Antibody replacements against a Flavobacterium nucleotidyltransferase domain-containing protein

The target, from an unclassified Flavobacterium: MLQFDTNGYLTPDRNISSTLSELEQTFKINNIREDIYNLYLNYSNELKNIIGKDIKQWVDGSYVTKKNAPEDIDILTFIDYDDFEKYENELNKFFYPNSKAEYNIDAYIIVVYPNNHKKNFYYRSDYANWLTDFSKDFKTNTKKGFLEIVI

The starting antibody Fv, with heavy (HC) and light (LC) chains each numbered sequentially: VH: EVQLVESGGGLVKPGGSLRLSCAASGFTVSINEMNWVRQAPGKGLEWVGRIRPMSVFKPTDYAAPVKGRFTISRDDSKNTLYLQMNSLKSEDTAVYYCTTFNPRRSKRRRKNYWGQGTLVTVSS VL: QSVLTQPPSVSGAPGQRVTISCTGSSSNIKIGYDVYWYQQLPGTAPKLIIYGNNKRPSGVPDRFSASKSGPSASLAITGLQAEDEADYYCQSFDPKSGGSMVFGTGTKVTVL

A model of the two together, with the target as the first chain:
Amino acid sequence: MLQFDTNGYLTPDRNISSTLSELEQTFKINNIREDIYNLYLNYSNELKNIIGKDIKQWVDGSYVTKKNAPEDIDILTFIDYDDFEKYENELNKFFYPNSKAEYNIDAYIIVVYPNNHKKNFYYRSDYANWLTDFSKDFKTNTKKGFLEIVI
Amino acid sequence: EVQLVESGGGLVKPGGSLRLSCAASGFTVSINEMNWVRQAPGKGLEWVGRIRPMSVFKPTDYAAPVKGRFTISRDDSKNTLYLQMNSLKSEDTAVYYCTTFNPRRSKRRRKNYWGQGTLVTVSS
Amino acid sequence: QSVLTQPPSVSGAPGQRVTISCTGSSSNIKIGYDVYWYQQLPGTAPKLIIYGNNKRPSGVPDRFSASKSGPSASLAITGLQAEDEADYYCQSFDPKSGGSMVFGTGTKVTVL
């Protein structure tokens, strides 16, 4: 069961293991939230169809708070570098700003390089920056959690 | 605090070359999209080109007027962005800015950072 | 190559409201591409005042607001003040260049 602080933010202030079912049951509770959820599903389902296997996502933004009328959902999808190279042409529309134009959500991709890859340092730097960005509200600088889901 | 400082501008004759630098502090150039934007005297802003983070495909893109003549690069050890300008023309006369554009963080950041600009004059 | 069209100038008296349009010449501002707005004071670098179509960075007064509808975006300045006299640029993305930046033609705001 997901836990919230007194500000309506997820706690603890890190990636919280969850499921698509838990995301839906907890947050798809009104018409505004259903519209955003359907945009998220359209993006995520099309991306998974290209990759053809389970993929990890971070789900952030006002959507994963107790706000009645959230403005956004922020999605970061982890794509293994092998899959990235294999599907490069098909994946371009899933990167910002094209993802916003095509799917009307704030969706991004991080390419995963394993520890022994020469680009691993760039992946670790990207990871740290996304973790920081997702772990706080930039307006108030308040620490918050976000969801990690396998789809 | 993020700071971008351009340098290397000056007067150059048509057909000449010049290299601009953009020294960054307070953030890491190699994991952010960096852009060069120019502004001719009394004119509007014009995108010149970009260098994408090292973790993605196709690292550089250029505007048509400069493609083949300009090259964007970076030096991770100096946290510095470069614009190598070759075969310069009078229409390249402008103030050149480096700016951050990080779509992953611009939407959450309160600021998009620009340098102060450096003037390039191409004249006989 | 692609350009976003803005009026060359707009003017208003102190306290009034002015608006600046930004329209794509083809499909630059399609449904979905975000619009950004910059203020450039005389002799200075541009400063971001609107991101993500309608959001203000910290330190930008709430008299600045923006919206997007169809192929067009609009910046509004209410309660116009002398310090608002500047050049204003919209910025979006060009699908033909893989989502590279494209700037508007610029609008000079004059405070009367």
């Amino acid at each position: 069961m997901l836990q919230f602080d007194t500000n309506g933010y997820l706690t603890p202030d890190r990636n919280i293991s969850s499921t698509l079912s838990e995301l839906e049951q907890t947050f798809k509770i009104n018409n505004i939230r259903e519209d955003i959820y359907n945009l998220y599903l359209n993006y995520s389902n099309e991306l998974k169809n290209i990759i053809g296997k389970d993929i990890k996502q971070w789900v952030d933004g006002s959507y994963v708070t107790k706000k009645n009328a959230p403005e956004d959902i922020d999605i970061l999808t982890f794509i293994d570098y092998d899959d990235f190279e294999k599907y490069e042409n098909e994946l371009n529309k899933f990167f910002y700003p094209n993802s916003k134009a095509e799917y009307n959500i704030d969706a991004y991709i991080i390419v995963v390089y394993p520890n022994n890859h020469k680009k691993n340092f760039y992946y670790r730097s990207d990871y740290a920056n996304w973790l920081t960005d997702f772990s706080k509200d930039f307006k108030t600088n308040t620490k918050k959690g976000f969801l990690e889901i396998v789809i | 605090e993020v700071q971008l400082v351009e340098s290397g501008g000056g007067l150059v004759k048509p057909g000449g070359s010049l290299r601009l630098s953009c020294a960054a502090s307070g953030f890491t150039v190699s994991i952010n999209e960096m852009n060069w934007v120019r502004q001719a005297p009394g004119k509007g802003l014009e995108w010149v080109g970009r260098i994408r983070p090292m973790s993605v495909f196709k690292p550089t893109d250029y505007a048509a007027p400069v493609k083949g003549r300009f090259t964007i690069s970076r030096d991770d050890s100096k946290n510095t962005l470069y614009l190598q300008m070759n075969s310069l023309k009078s229409e390249d006369t402008a103030v050149y800015y480096c700016t951050t554009f990080n779509p992953r963080r611009s939407k959450r950041r309160r600021k998009n950072y620009w340098g102060q600009g450096t003037l390039v004059t191409v004249s006989s | 190559q692609s350009v976003l069209t803005q009026p060359p100038s707009v003017s208003g008296a102190p306290g009034q409201r002015v608006t600046i349009s930004c329209t794509g010449s083809s499909s630059n501002i399609k449904i979905g591409y975000d619009v950004y707005w910059y203020q450039q004071l005389p002799g200075t670098a541009p400063k971001l005042i609107i991101y993500g179509n309608n959001k203000r960075p910290s330190g930008v007064p709430d008299r600045f607001s923006a919206s997007k509808s169809g192929p067009s975006a609009s910046l509004a300045i209410t309660g116009l003040q002398a310090e608002d006299e500047a050049d204003y640029y919209c910025q979006s993305f060009d699908p033909k260049s893989g989502g590279s930046m494209v700037f508007g033609t610029g609008t000079k705001v004059t405070v009367l």

All structures and outcomes here come from computation, not experiment.

1. What does changing HC isoleucine 31 to phenylalanine do, where CDR-H1 rests against the target's Ser125? Prediction: The mutant is predicted to bind better and becomes the working design. The ring keeps that contact and reaches the target's Phe121 and Tyr122, probably covering more of this aromatic helix surface.

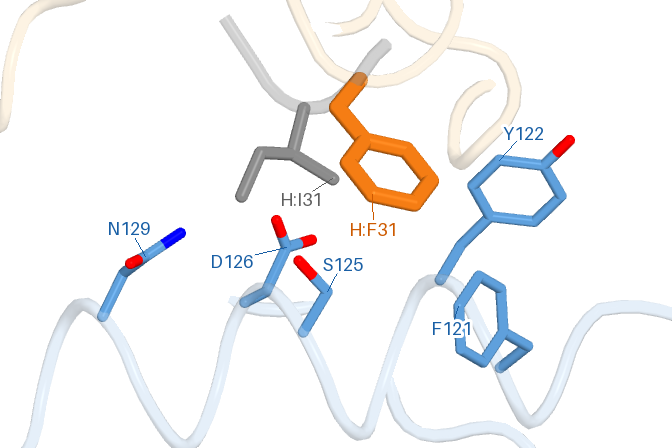
HC isoleucine 31 (gray) to phenylalanine (orange), with target residues including Phe121, Tyr122 and Ser125 in blue. Only one of the repeated predictions is pictured each time, with dashes for its possible hydrogen bonds; some don't hold up in repeat predictions, and the text doesn't count them.

2. What about HC phenylalanine 31 to valine, replacing the ring that meets target Phe121, Tyr122 and Ser125? Prediction: Much worse binding is expected, so phenylalanine stays. Valine only grazes target Ser125, Asp126 and Asn129, and seems too short to reach the aromatics.

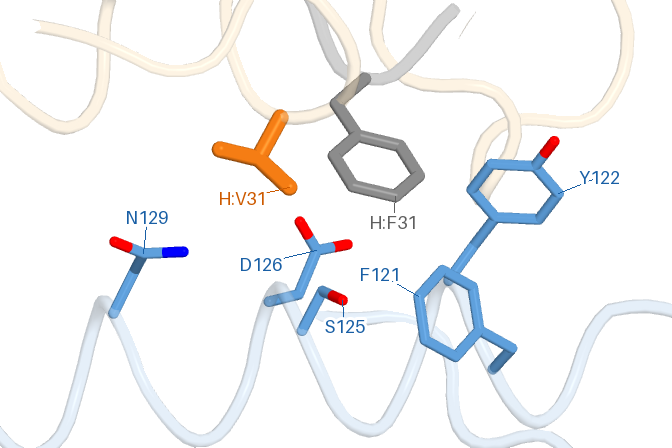
HC phenylalanine 31 to valine, near target Phe121, Tyr122 and Ser125.

3. What follows from HC lysine 58 to histidine, HC arginine 108 to histidine and LC aspartate 34 to tyrosine? The old residues contact target Glu88 and Asn89, Asp133, and Tyr96 and Lys100, respectively. Prediction: This mutant is predicted to bind much worse. HC His58 hydrogen-bonds to target Glu88, HC His108 meets Phe138, and LC Tyr34 hydrogen-bonds to Asp106. Losing salt bridges to target Asp133 and Lys100, and hydrogen bonds to Tyr96, may outweigh these contacts.

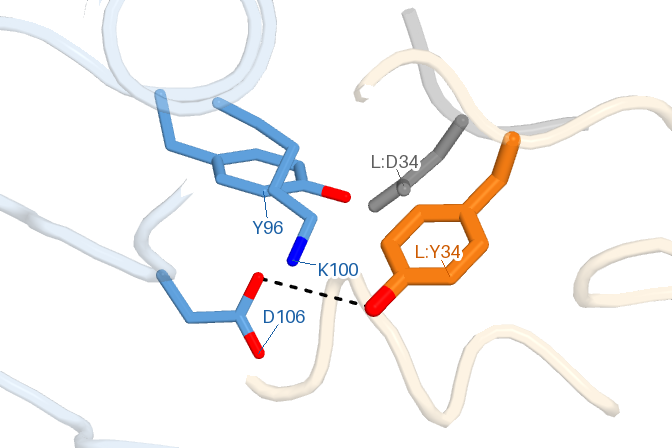
LC aspartate 34 to tyrosine, with target Tyr96, Lys100 and Asp106.

4. How do HC arginine 109 to tyrosine, LC isoleucine 31 to leucine and LC lysine 55 to arginine fare? The first lies against target Phe138, the second brushes Ala101, and the third has no lasting contact. Prediction: Computed binding is about the same, and the working design stands. HC Tyr109 meets target Tyr96 and LC Arg55 pairs with Asp72, but HC Arg104 leaves Trp130, so gains and losses may cancel.

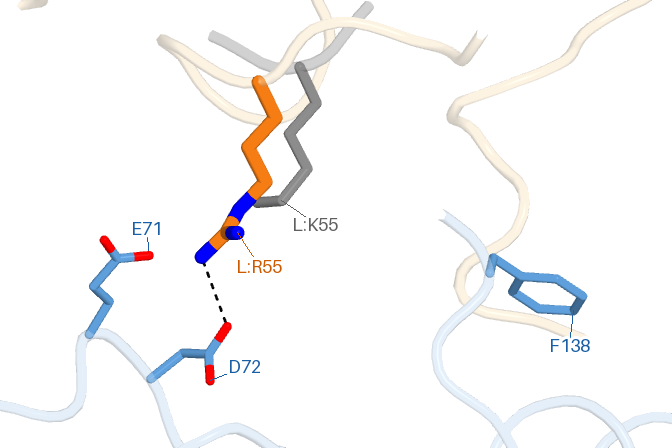
LC lysine 55 to arginine, beside target Glu71, Asp72 and Phe138.

5. What happens with HC phenylalanine 101 to tryptophan, LC tyrosine 33 to isoleucine and LC phenylalanine 93 to tryptophan? These rings cover target Tyr96, Pro97 and Ala101, and LC Tyr33 hydrogen-bonds to Asn98. Prediction: The combination is predicted to bind far worse. Both tryptophans touch target Pro97, but isoleucine retains only Ala101 and cannot supply the hydrogen bond. LC Tyr36 also loses its bond to target Tyr96, perhaps through crowding.

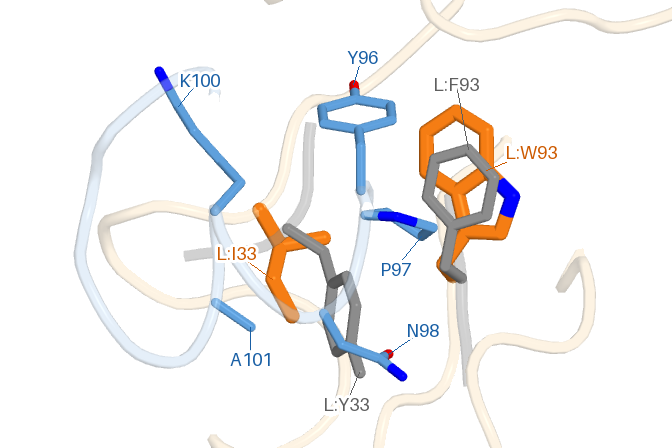
LC tyrosine 33 to isoleucine and phenylalanine 93 to tryptophan, around target Tyr96, Pro97 and Asn98.

6. What comes of HC serine 55 to isoleucine, HC arginine 108 to asparagine and LC glycine 32 to glutamate? Serine makes a backbone hydrogen bond with target Tyr113, arginine pairs with Asp133, and glycine skims Lys100 and Ala101. Prediction: Expected binding is much worse. HC Ile55 lies against target Val111 and Tyr113, HC Asn108 against Phe138, and LC Glu32 against Ala101. The lost hydrogen bond may contribute, as may LC Asp34 losing its salt bridge to target Lys100.

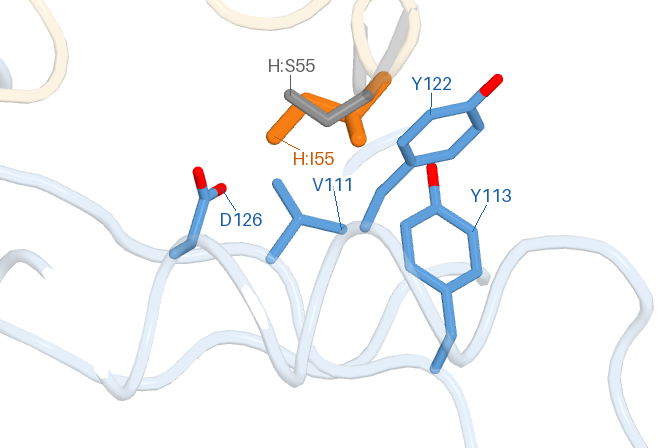
HC serine 55 to isoleucine, near target Val111 and Tyr113.

7. How does HC serine 55 to threonine do alone, at the CDR-H2 backbone bond to target Tyr113? Prediction: It is predicted to bind worse, and serine remains. Threonine keeps the bond and adds packing against target Tyr113 and Tyr122, so the contacts do not explain the decline.

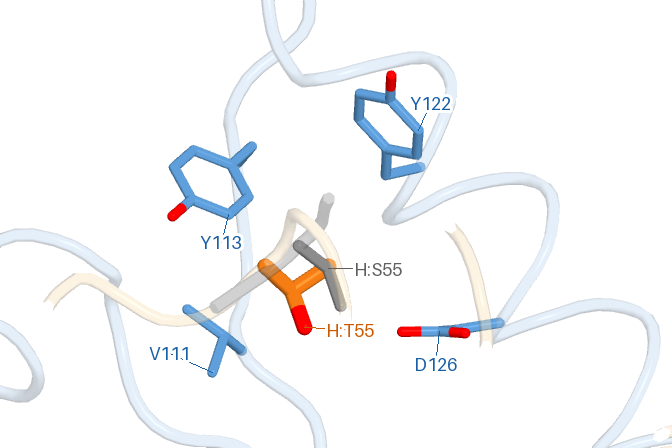
HC serine 55 to threonine, with target Tyr113 and Tyr122.

8. What is the effect of HC methionine 54 to aspartate? Methionine rests on target Tyr122 and makes a backbone hydrogen bond with Lys119. Prediction: The mutant is predicted to bind far worse. Aspartate keeps both contacts, but the antibody shifts and hydrogen bonds to target Tyr113 and Asn98 disappear. A short, charged side chain may suit this aromatic surface poorly.

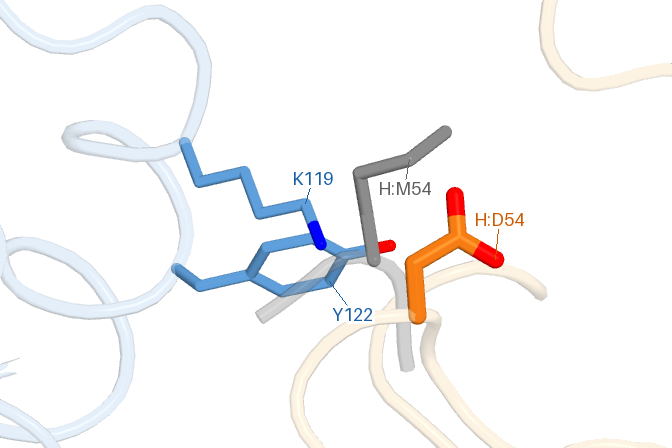
HC methionine 54 to aspartate, beside target Lys119 and Tyr122.

9. What if CDR-H2 takes HC methionine 54 to valine, serine 55 to threonine and phenylalanine 57 to proline? The old residues touch target Lys119 and Tyr122, Tyr113, and Phe84 and Glu85, respectively. Prediction: Much worse binding is computed. The backbone bonds survive and proline meets target Phe84 and Val111, but HC Phe31 leaves Phe121 and LC Asp34 leaves Tyr96. An altered loop shape may unsettle the wider interface.

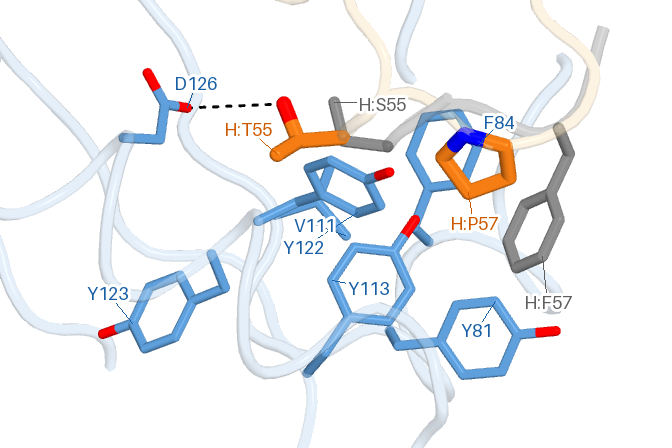
HC phenylalanine 57 to proline and serine 55 to threonine, near target Phe84, Val111 and Tyr113.

10. What do LC isoleucine 31 to methionine, tyrosine 33 to arginine and glycine 99 to alanine do? Tyrosine contacts target Pro97, Asn98 and Ala101, which the other two only brush. Prediction: Together they are predicted to bind much worse. Alanine meets target Pro97, but arginine finds no stable partner. Losing the tyrosine ring is a plausible cause, though it is not tested alone.

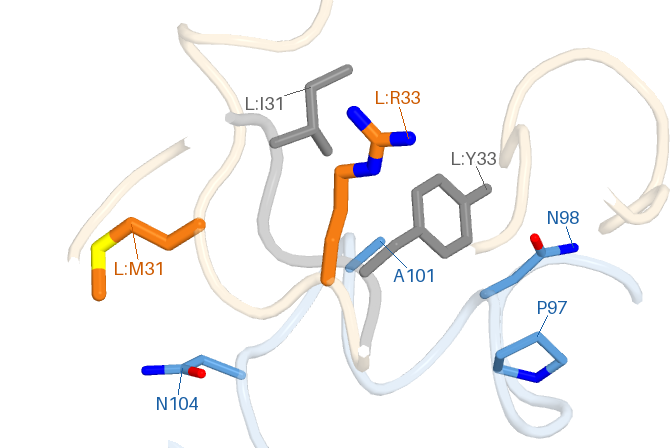
LC tyrosine 33 to arginine and isoleucine 31 to methionine, near target Pro97, Asn98 and Ala101.

11. How about HC phenylalanine 57 to histidine, where the ring lies on target Phe84 and Glu85? Prediction: Far worse binding is expected. Histidine contacts target Glu85 and Glu88 but gives up Phe84, suggesting that this spot favors a nonpolar ring.

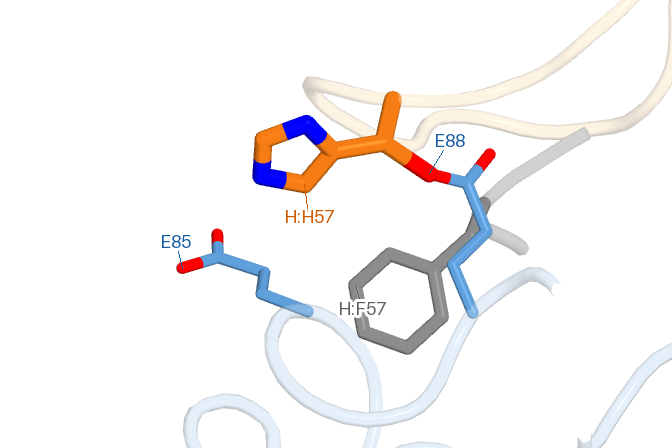
HC phenylalanine 57 to histidine, with target Glu85 and Glu88 and the old binder overlaid on the new pose.

12. What results from LC serine 97 to leucine, at a CDR-L3 position with no lasting target contact? Prediction: Modelled binding is essentially unchanged, and serine stays. Leucine also stays clear of the target, which probably explains the tie.

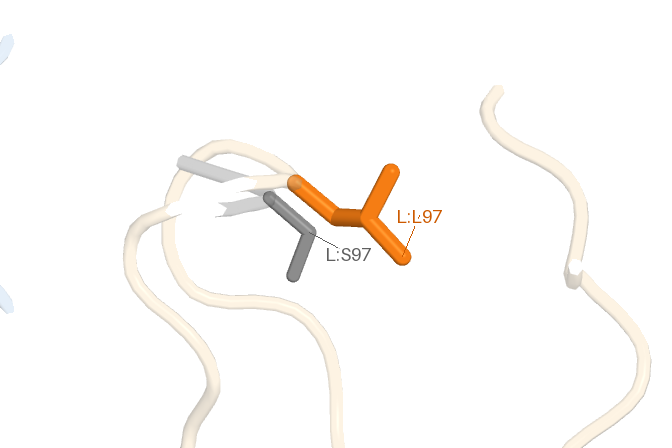
LC serine 97 to leucine, with no target residue near enough to draw.

13. What happens with HC serine 55 to threonine, HC arginine 109 to asparagine and LC isoleucine 31 to alanine? The old residues bond to target Tyr113, rest on Phe138 and graze Ala101, respectively. Prediction: This mutant is predicted to bind better, and all three replacements enter the working design. Threonine keeps its backbone bond and packs against target Tyr113 and Tyr122, asparagine has no lasting contact, and alanine still grazes Ala101. Threonine alone fared worse, so the gain probably depends on one or both companions, for reasons the contacts leave unclear.

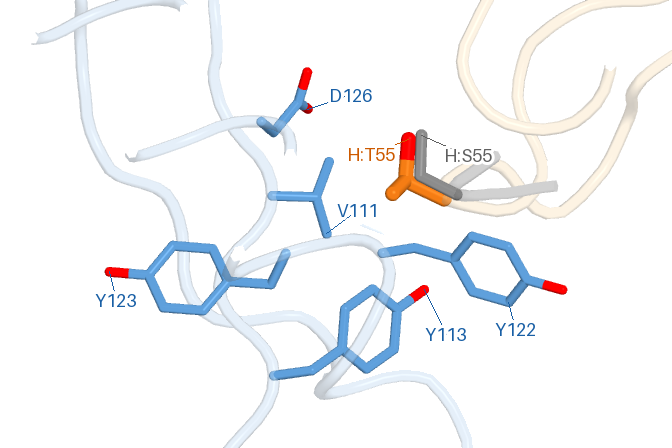
HC serine 55 to threonine, among target Val111, Tyr113 and Tyr122.

14. What about LC glycine 32 to alanine, phenylalanine 93 to histidine and glycine 99 to alanine? The ring covers target Pro97, while the glycines skim the stretch from Pro97 to Ala101. Prediction: It is predicted to bind much worse. LC His93 and Ala99 have no stable contacts, the antibody shifts, and CDR-H2 loses backbone bonds to target Glu88. Lost ring packing or reduced loop flexibility could be responsible.

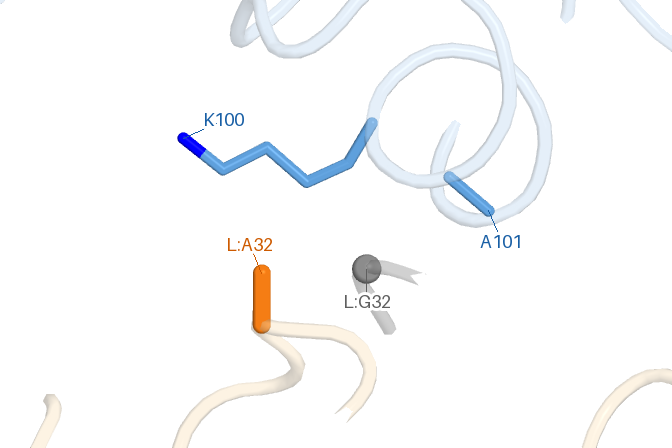
LC glycine 32 to alanine, beside target Lys100 and Ala101.

The best design is mutant 13, carrying HC Phe31, Thr55 and Asn109 and LC Ala31. It is predicted to bind much better than the start: VH: EVQLVESGGGLVKPGGSLRLSCAASGFTVSFNEMNWVRQAPGKGLEWVGRIRPMTVFKPTDYAAPVKGRFTISRDDSKNTLYLQMNSLKSEDTAVYYCTTFNPRRSKRNRKNYWGQGTLVTVSS VL: QSVLTQPPSVSGAPGQRVTISCTGSSSNIKAGYDVYWYQQLPGTAPKLIIYGNNKRPSGVPDRFSASKSGPSASLAITGLQAEDEADYYCQSFDPKSGGSMVFGTGTKVTVL

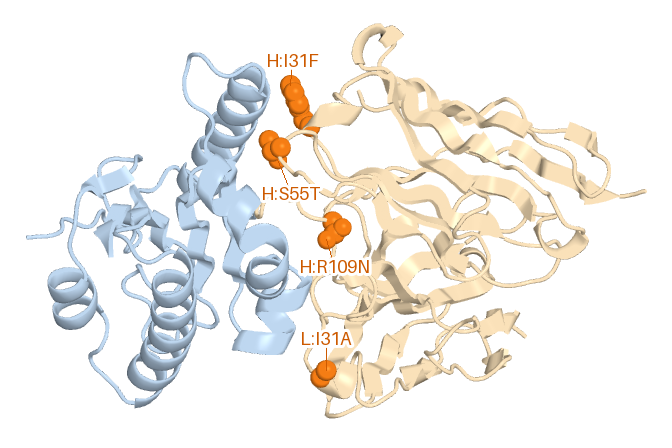
The final complex, with the target pale blue, the antibody pale orange and replaced side chains as orange spheres.

What does this target want from a binder? The predictions favor nonpolar side chains on its aromatic patches: phenylalanine at HC 31 for target Phe121 and Tyr122, methionine at HC 54 for Tyr122, and phenylalanine at HC 57 for Phe84. Single replacements support all three, and argue against shrinking HC 31 or making the other two polar.

Evidence around target Tyr96 to Ala101 comes from combined replacements and is less specific. It favors keeping rings at HC Phe101, LC Tyr33 and LC Phe93, with LC Asp34 and Tyr36 hydrogen-bonding to target Tyr96 and LC Asp34 pairing with Lys100. The best model also retains CDR-H2 backbone bonds to target Glu88, Tyr113 and Lys119, and a salt bridge from HC Arg108 to Asp106. Avoid disturbing this network, since added contacts elsewhere do not reliably improve predicted binding.